Scientist: The target is a DUF2188 domain-containing protein from Halieaceae, with this sequence: MTDVYVVRNQLGHYWGKGKAWADGSDPRSVARFRHEDEAVNTLFELSSRDIELRGEVLAVTLSERGEPQVTPSDHPLPQEPEEDDEDAAAASGEDALSS
The starting antibody Fv, VH then VL, each chain numbered sequentially: VH: DVQLQESGPSLVKPSQTLSLTCSVTGDSVSSSSWSWIRKFPGNRLEYMGYVGFFGGTNYNPSLKSRISITRDTSKNQYYLDLNSVTTEDTATYYCANLLDFYWGQGTLVTVSA VL: DIVLTQSPATLSVTPGNSVSLSCRASQSVSNILHWYQQKSHESPRLLIKYASMRESGIPSRFSGSGSGTDFTLSINSVETEDFGMYFCQQENTKPPTFGGGTKLEIK

Structure prediction before any mutation:
Amino acid sequence: MTDVYVVRNQLGHYWGKGKAWADGSDPRSVARFRHEDEAVNTLFELSSRDIELRGEVLAVTLSERGEPQVTPSDHPLPQEPEEDDEDAAAASGEDALSS
Amino acid sequence: DVQLQESGPSLVKPSQTLSLTCSVTGDSVSSSSWSWIRKFPGNRLEYMGYVGFFGGTNYNPSLKSRISITRDTSKNQYYLDLNSVTTEDTATYYCANLLDFYWGQGTLVTVSA
Amino acid sequence: DIVLTQSPATLSVTPGNSVSLSCRASQSVSNILHWYQQKSHESPRLLIKYASMRESGIPSRFSGSGSGTDFTLSINSVETEDFGMYFCQQENTKPPTFGGGTKLEIK
Repeated sequence: MTDVYVVRNQLGHYWGKGKAWADGSDPRSVARFRHEDEAVNTLFELSSRDIELRGEVLAVTLSERGEPQVTPSDHPLPQEPEEDDEDAAAASGEDALSS
Repeated sequence: DVQLQESGPSLVKPSQTLSLTCSVTGDSVSSSSWSWIRKFPGNRLEYMGYVGFFGGTNYNPSLKSRISITRDTSKNQYYLDLNSVTTEDTATYYCANLLDFYWGQGTLVTVSA
Repeated sequence: DIVLTQSPATLSVTPGNSVSLSCRASQSVSNILHWYQQKSHESPRLLIKYASMRESGIPSRFSGSGSGTDFTLSINSVETEDFGMYFCQQENTKPPTFGGGTKLEIK
């Protein structure tokens, strides 16, 4: 199996494609880097923006469908202000397009 | 689905700058690394460089300081500028995401006086 | 840069026969080697990723094998739509590099 790299913080969350931390429950939302130095540079940039970040770069394997095999965090994401009721009504539905 | 489409001039004069645009749909240009690849007459492919997650770049050393790859996240586009072109830069230029294997259709750019 | 050497440069085959295309890397690229098909006037089409994983939608007559420095793309029972160029590509080591290609043509 091959490796890609991901960035994980002290809460076990993964830096996501949406420029936000993700808990790893949907591996497609996790940002992936082919090379370690790309992930390290990303971690440095994130650290410059958050002095409390204690992150790490992890090598992970891809599933047969090409998705990173990450362990979902048991620490909840801070769920914030998408606006109380807004679009969100649909956004977090169960749309999961792939199982 | 993700689609990439190149656009720009098909003819550029020597010593000018070759400038191309890649329009991305179906994914965000800020969510991955996005590359330019070119294919010369004779079928040789050359990786040119990428622009990454926070806008940082990585370029093939063979292109030295002639290349610049930039992006505009509000338009969901990224760009190639190749300075001081010669006829040896005549090639079909592709935008691509090599991590997820997306390729544009390619655009032939001829450098000729 | 890692050099990928593809052989043969041209392979003439009668439809229905099977062929193997070789890609040899100048140093190990682990399994981070991909195979593309490119027909005239088209963009590259991914066939095999990570040495042996066939992309969704690619016919089962295509298969890939190898790791490290020696890789093979096999096409069982070549069909007329298979004629064109085939490239290998590595991403183990920057910069990504491509092989010089094998042209598959009708005999």
Structures and outcomes alike are computed by a prediction model, not measured, and may not reflect real binding.
Is the binder predicted to bind better or worse after VL Met53Arg? Met53 sits in CDR-L2 and packs against target Glu64.

Colleague: Better, according to the prediction. Arg53 forms a salt bridge with target Asp3, and its side chain hydrogen-bonds to the backbone of Leu62 and Ser63. The likely reason is charge: arginine can pair with an acidic residue where methionine cannot. This mutant becomes the current lead.

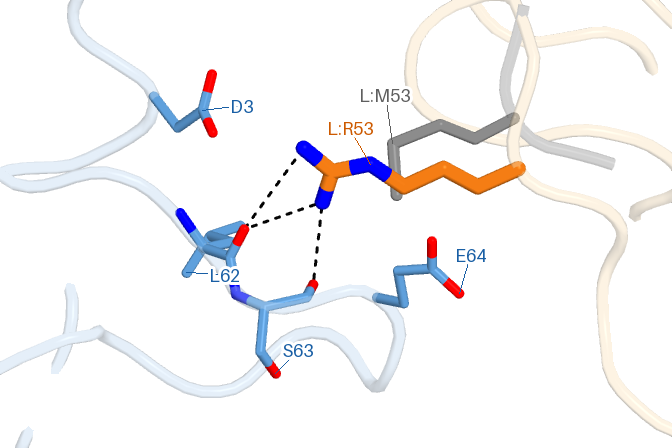
VL Met53Arg in close-up, with the old side chain in gray, the new one in orange and target residues Asp3, Leu62, Ser63 and Glu64 in blue. Each close-up shows one of several predicted models, with close polar atoms joined by dashes; the text follows the consensus of the predictions, so the two can differ.

Scientist: What happens to binding if we go with VH Phe54Trp? Phe54, in CDR-H2, packs on target Trp15, Thr42, Glu45 and Leu46.

Colleague: Binding is predicted to get weaker. Trp54 keeps all those contacts, adds packing on Arg49 and hydrogen-bonds to Thr42, while VL Tyr50 newly packs on Asp3. The contacts therefore don't explain the loss; perhaps the bulkier ring fits less comfortably. Phe54 stays.

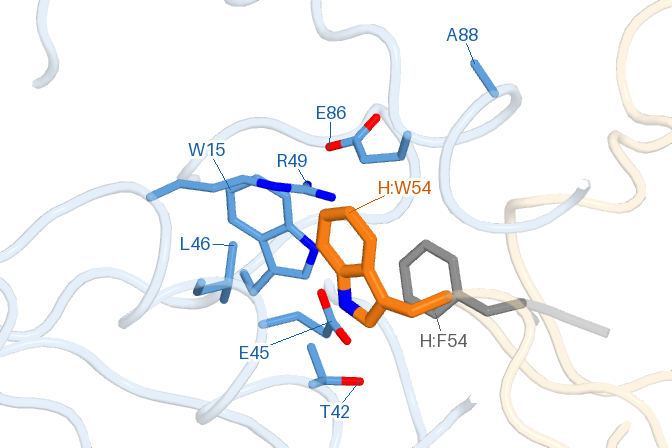
VH Phe54Trp beside target residues Trp15, Thr42, Glu45, Leu46 and Arg49.

Scientist: If it isn't too much trouble, could you let me know whether VH Ser33Ala + VH Leu99Arg + VL Tyr50Ile is likely to hurt the interaction with the target? Ser33, in CDR-H1, has no steady contact. Leu99, in CDR-H3, packs on target Arg32. Tyr50, in CDR-L2, hydrogen-bonds to Arg34 and packs on it and Leu62.

Colleague: Yes, it likely hurts it badly. The model no longer finds a placement it trusts, so there are no new contacts to read. Arg99 would bring positive charge towards Arg32, and Ile50 cannot make tyrosine's side-chain hydrogen bond; either could contribute, but the mutations aren't separated. The current lead is unchanged.

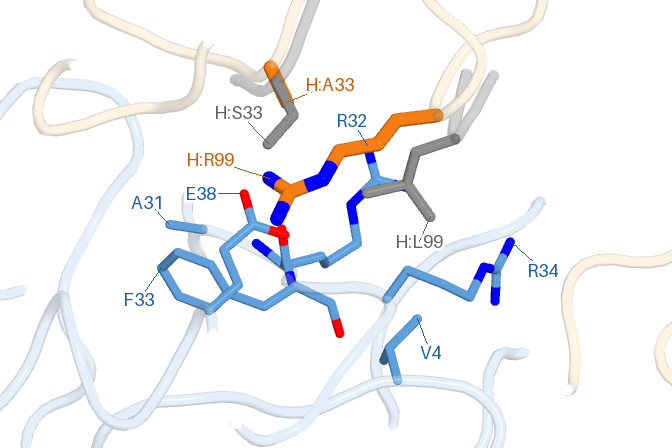
VH Leu99Arg and Ser33Ala laid onto the earlier design's pose, near target residues Arg32, Arg34 and Glu38.

Scientist: Would VH Phe53Ile + VL Ile32Tyr + VL Asn92Val leave the binder binding the target any differently from the current lead? Phe53, in CDR-H2, packs on target Ala31 and Phe33. Ile32, in CDR-L1, packs on Arg34, and Asn92, in CDR-L3, only grazes His35.

Colleague: Yes, much more weakly, by the prediction. Again the model cannot place the mutant with confidence. Losing the aromatic ring at VH 53 may matter, since it sits against Phe33, but three changes at once leave the cause open. None is kept.

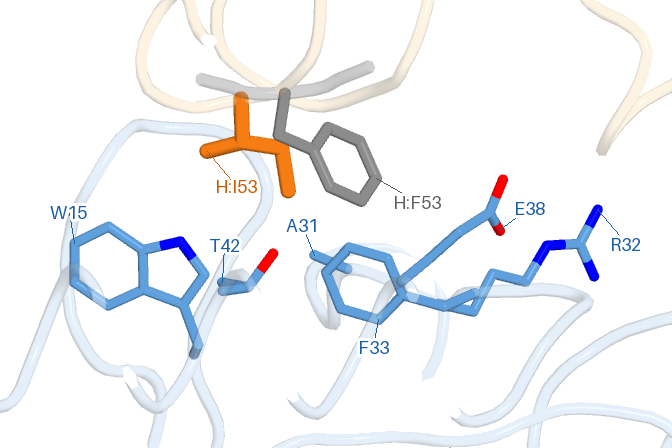
VH Phe53Ile, with target residues Trp15, Ala31 and Phe33 among those drawn.

Scientist: Is the interaction with the target likely to be reinforced by VL Glu91Gln? Glu91 sits in CDR-L3, where it packs on target Arg34 and forms a salt bridge with it.

Colleague: No, likely undermined, and severely. The predicted complex loses its reliable arrangement. Glutamine is nearly the same size but uncharged, so the lost charge pairing with Arg34 is the probable reason. Glu91 remains in the current lead.

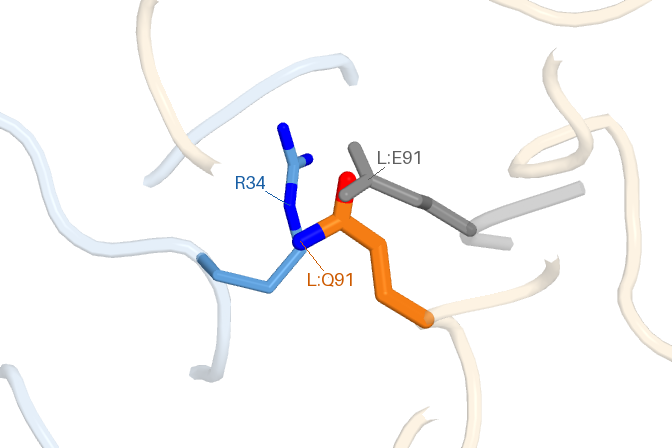
VL Glu91Gln next to target residue Arg34.

Scientist: Is the binder expected to do better or worse against the target after VL Ser30Tyr + VL Arg53Met? Ser30, in CDR-L1, makes no steady contact. Arg53 holds the salt bridge with target Asp3 and the hydrogen bonds to the backbone of Leu62 and Ser63.

Colleague: Much worse, apparently; the model offers no dependable pose. Met53 gives up arginine's charge, which plausibly costs the link to Asp3. Yet methionine was also the starting residue, and the gap there was smaller, so Tyr30 may add to the harm. This mutant doesn't isolate it. Both positions stay as they were.

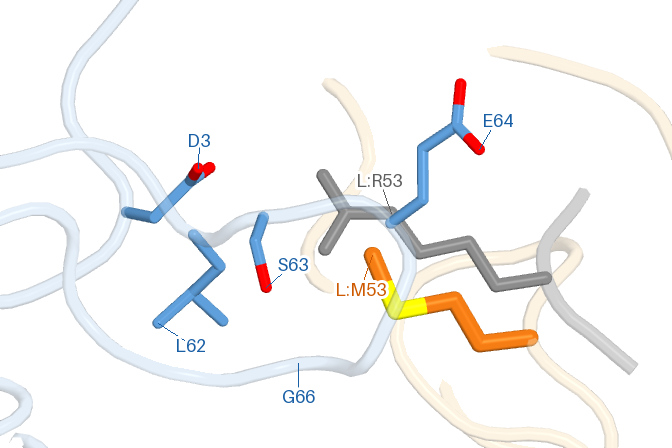
VL Arg53Met, with target residues Asp3, Leu62, Ser63 and Glu64 drawn.

Scientist: What happens to binding if we go with VH Ser31Pro? Ser31 is in CDR-H1 and packs on target Lys17.

Colleague: It is predicted to weaken. The whole pose shifts: Pro31 only brushes Ala31 and Phe33, Ser32 now packs on Phe33, and Phe53 loses Ala31. Proline's rigidity may disturb the loop. The current lead keeps Ser31.

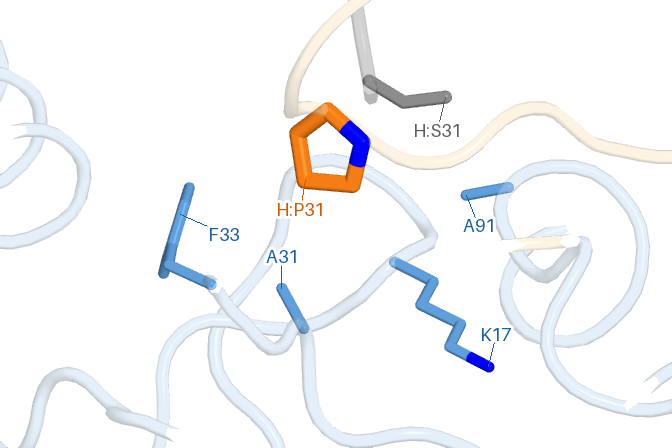
VH Ser31Pro with the old binder laid onto the new pose, near target residues Lys17, Ala31 and Phe33.

Scientist: If it isn't too much trouble, could you let me know whether VH Gly56Leu is likely to hurt the interaction with the target? Gly56, in CDR-H2, has no side chain to offer and no steady contact.

Colleague: No, it should actually help, by a large margin in the prediction. Leu56 packs on target Asn41 and Glu45, probably because it supplies bulk where glycine left a gap. It joins Arg53 in the current lead.

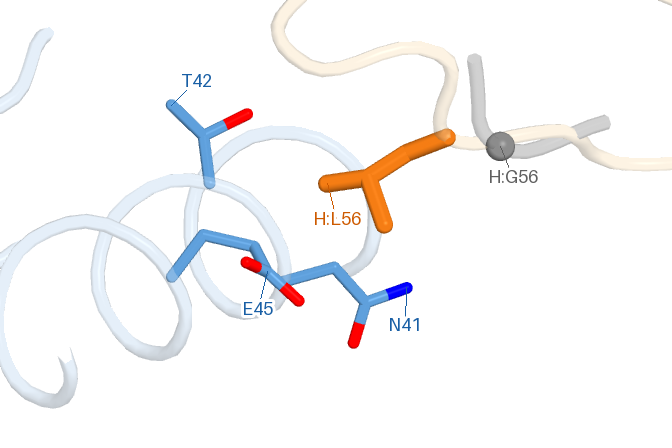
VH Gly56Leu beside target residues Asn41, Thr42 and Glu45.

Scientist: Would VH Tyr50Val + VH Phe53Leu leave the binder binding the target any differently from the current lead? Both are in CDR-H2: Tyr50 packs on target Glu38, and Phe53 on Trp15, Ala31 and Phe33.

Colleague: Yes, more weakly, the model suggests. Val50 hardly reaches Glu38, and Leu53 keeps only Phe33. VH Ser33 also loses a hydrogen bond to Glu38, although VL Glu91 gains a backbone hydrogen bond to His35. The smaller side chains probably cover less of the target, but the two effects can't be divided. Neither mutation is adopted.

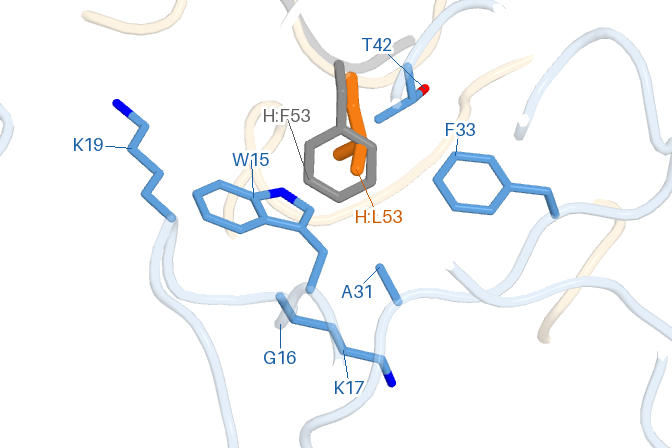
VH Phe53Leu, with target residues Trp15, Ala31 and Phe33 among those drawn.

Scientist: Is the interaction with the target likely to be reinforced by VH Gly55Asp + VL Pro96Ser? Gly55, in CDR-H2, and Pro96, in CDR-L3, both lack steady contacts.

Colleague: Yes, likely reinforced. Neither new residue touches the target steadily; the one gain is a backbone hydrogen bond from VH Leu98 to target Arg34. The contacts don't show how the mutations would produce that, or which matters. Both enter the current lead.

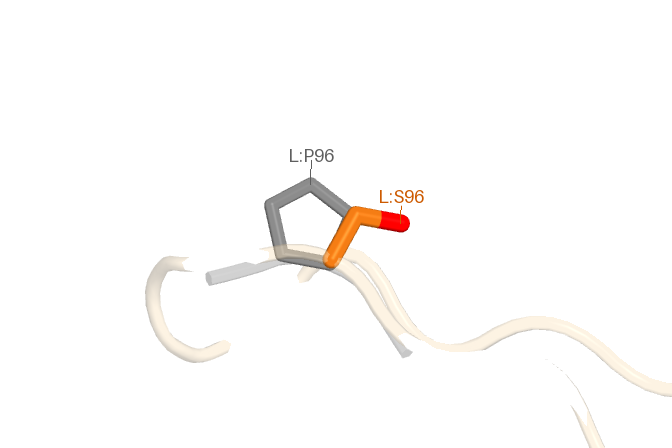
VL Pro96Ser, with no target residue close enough to be drawn.

Scientist: Is binding predicted to be better or worse after VH Tyr50Ile + VH Leu99Asp + VH Phe101Leu? Tyr50 packs on target Glu38. In CDR-H3, Leu99 packs on Arg32 and Arg34 and makes a backbone hydrogen bond to Arg32, while Phe101 just grazes Arg34.

Colleague: Far worse, by the prediction. Ile50 and Leu101 have no steady contact, and Asp99 retains only the backbone hydrogen bond. VH Asp100 gains a salt bridge with Lys17, but VL Asn31 loses Met1 and VL Arg53 loses Asp3. Reduced packing probably contributes, with no one mutation identifiable as the cause. The current lead stands.

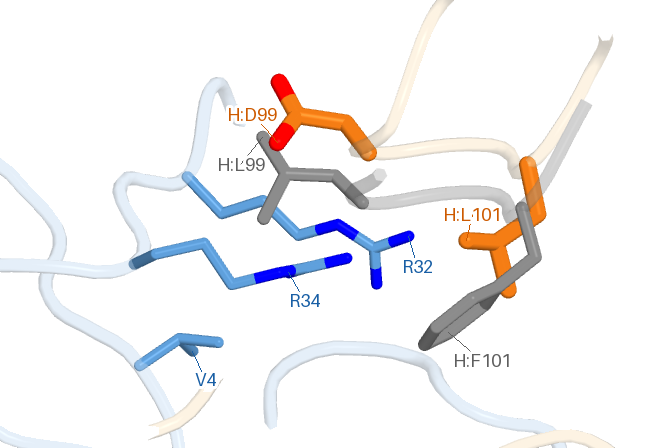
VH Leu99Asp and Phe101Leu near target residues Val4, Arg32 and Arg34.

Scientist: What happens to binding if we go with VL Ser30Asp? Ser30 now packs on target Met1.

Colleague: Nothing really; it's predicted to be roughly unchanged. Asp30 packs on Met1 as well, and the added charge finds no partner, which may be why little changes. Ser30 is retained.

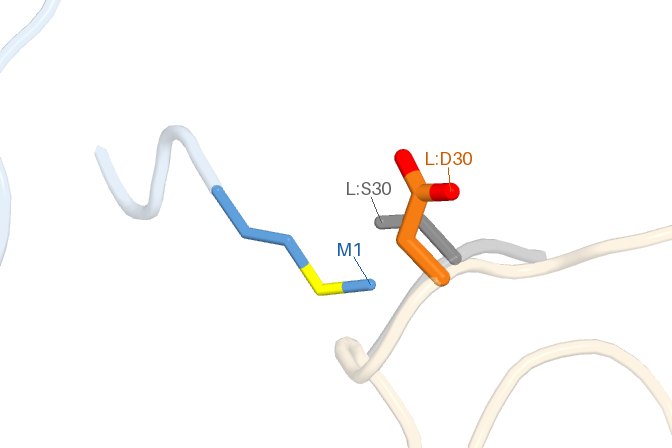
VL Ser30Asp beside target residue Met1.

Scientist: If it isn't too much trouble, could you let me know whether VH Ser30Asn is likely to hurt the interaction with the target? Ser30, in CDR-H1, packs on target Lys19.

Colleague: Yes, it likely hurts it. Yet Asn30 still packs on Lys19, VH Phe53 joins it there, and VL Lys94 gains packing and a salt bridge with Glu38. Nothing in those contacts accounts for the weaker prediction. The mutation is dropped.

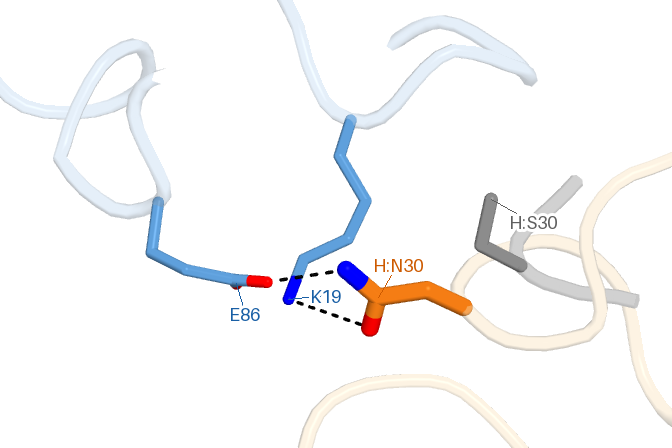
VH Ser30Asn, with target residues Lys19 and Glu86 drawn.

Scientist: Would VH Ser31Asp + VH Tyr50Lys + VH Asn58Asp leave the binder binding the target any differently from the current lead? Ser31 packs on target Lys17 and Tyr50 on Glu38; Asn58, in CDR-H2, has no steady contact.

Colleague: Yes, more strongly, according to the model. Asp31 still packs on Lys17 and its side chain hydrogen-bonds to the backbone of Gly18. Lys50 forms a salt bridge with Glu38, as does VL Lys94. Asp58 lies near Glu38, a like charge that looks unhelpful. The new polar links probably outweigh it, though the trio doesn't reveal each share. All three are carried forward.

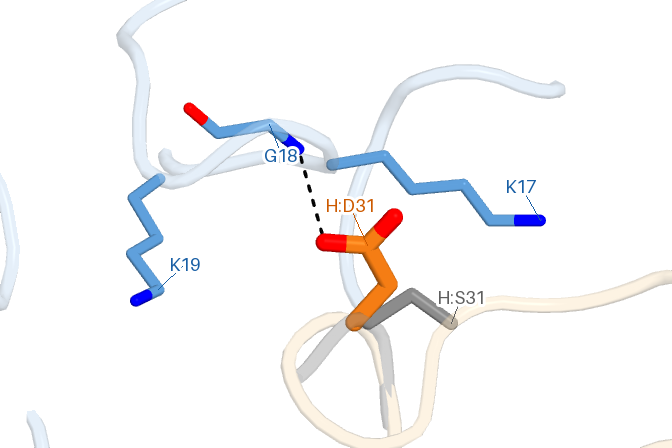
VH Ser31Asp next to target residues Lys17, Gly18 and Lys19.

Scientist: Is the interaction with the target likely to be reinforced by VH Asp31Leu? Asp31 packs on Lys17 and hydrogen-bonds to the backbone of Gly18.

Colleague: No, likely undermined. Leu31 packs on both Lys17 and Gly18, but its nonpolar side chain cannot hydrogen-bond, which probably explains the drop. As a single mutation, this supports a real share for Asp31 in the predicted strength of the current lead, where it stays.

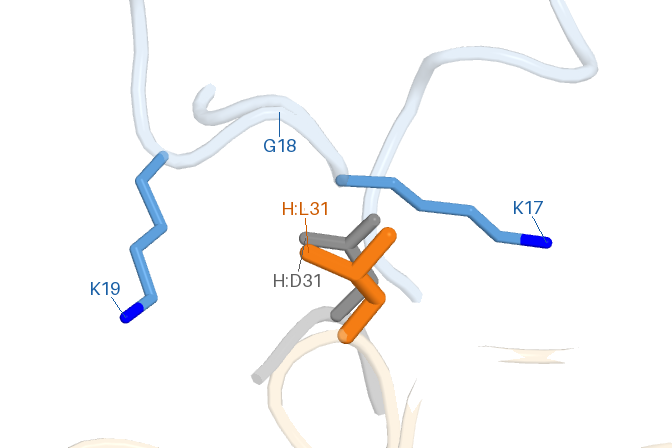
VH Asp31Leu, with target residues Lys17, Gly18 and Lys19 drawn.

Scientist: Does the model expect better or worse binding after VL Asn92Ser? Asn92 merely grazes target His35.

Colleague: Neither, it should be similar. Ser92 makes the same marginal contact, so there was probably little to lose. Asn92 stays.

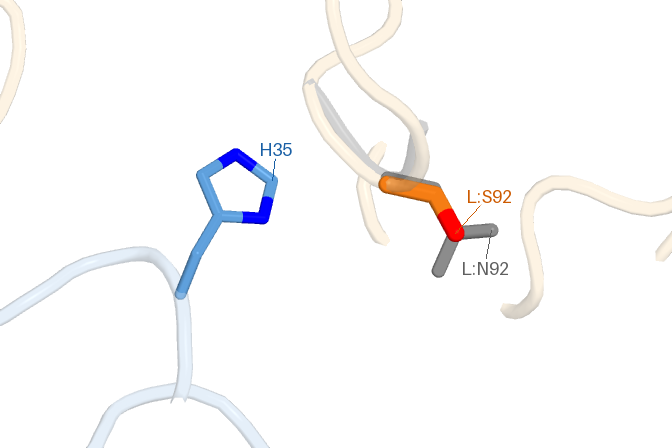
VL Asn92Ser beside target residue His35.

Scientist: What happens to binding if we go with VH Val29Ile + VH Asp31Tyr + VL Arg53Phe? Val29, in CDR-H1, has no steady contact. Asp31 has its Lys17 and Gly18 contacts, and Arg53 its salt bridge with Asp3 and hydrogen bond to the backbone of Leu62.

Colleague: Binding is predicted to get weaker. Tyr31 packs on Lys17 and Gly18 without the hydrogen bond, Phe53 packs on Glu64 instead of pairing with Asp3, and Ile29 still touches nothing steadily. The lost polar links are a likely reason, though the shares are unresolved. The current lead holds.

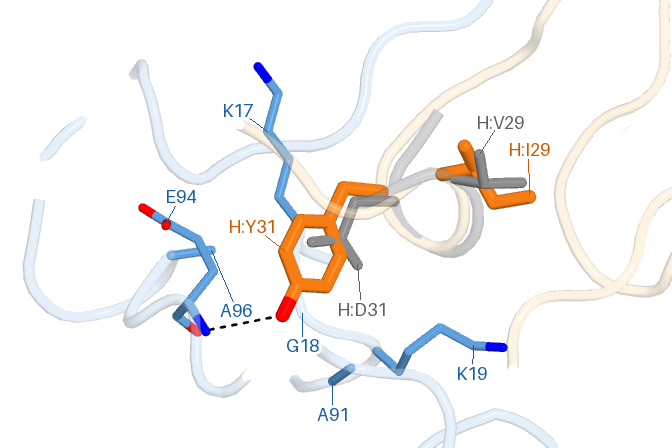
VH Asp31Tyr and Val29Ile with the old binder laid onto the new pose, near target residues Lys17, Gly18 and Glu94.

Scientist: Which design is the overall best, then?

Colleague: The current lead, predicted to bind far better than the start. It combines VH Ser31Asp + Tyr50Lys + Gly55Asp + Gly56Leu + Asn58Asp with VL Met53Arg + Pro96Ser: VH: DVQLQESGPSLVKPSQTLSLTCSVTGDSVSDSSWSWIRKFPGNRLEYMGKVGFFDLTDYNPSLKSRISITRDTSKNQYYLDLNSVTTEDTATYYCANLLDFYWGQGTLVTVSA VL: DIVLTQSPATLSVTPGNSVSLSCRASQSVSNILHWYQQKSHESPRLLIKYASRRESGIPSRFSGSGSGTDFTLSINSVETEDFGMYFCQQENTKPSTFGGGTKLEIK

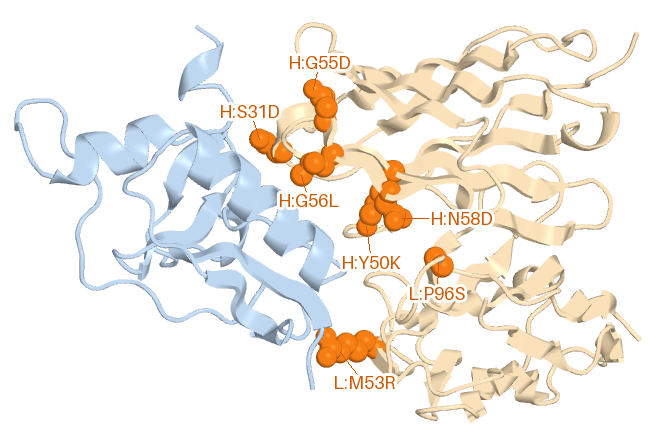
The whole final complex, with the target in pale blue, the binder in pale orange and the side chains that differ from the start as orange spheres.

Scientist: What does this target want from a binder?

Colleague: The predictions favor charge matched to charge around a packed center. In VL, keep Glu91 for target Arg34; even glutamine is predicted to cost heavily. Arg53 suits Asp3 better than methionine does, and Lys94, never varied, reaches Asp37 and Glu38.

In VH, Leu56 gives the clearest packing gain, against Asn41. Phe54 is favored over tryptophan. Phe53 covers Trp15, Ala31 and Phe33; isoleucine and leucine there appear only in weaker combinations. At 31, favor a small polar side chain that can reach Gly18's backbone: aspartate does better than leucine, and proline weakens the serine version. Lys50 pairs with Glu38, but its own benefit is untested.

Avoid trading Leu99 for a charged residue or VL Tyr50 for isoleucine, with the caution that those losses came in combinations. VL 30 tolerates aspartate and VL 92 tolerates serine, so neither looks like a place to gain much.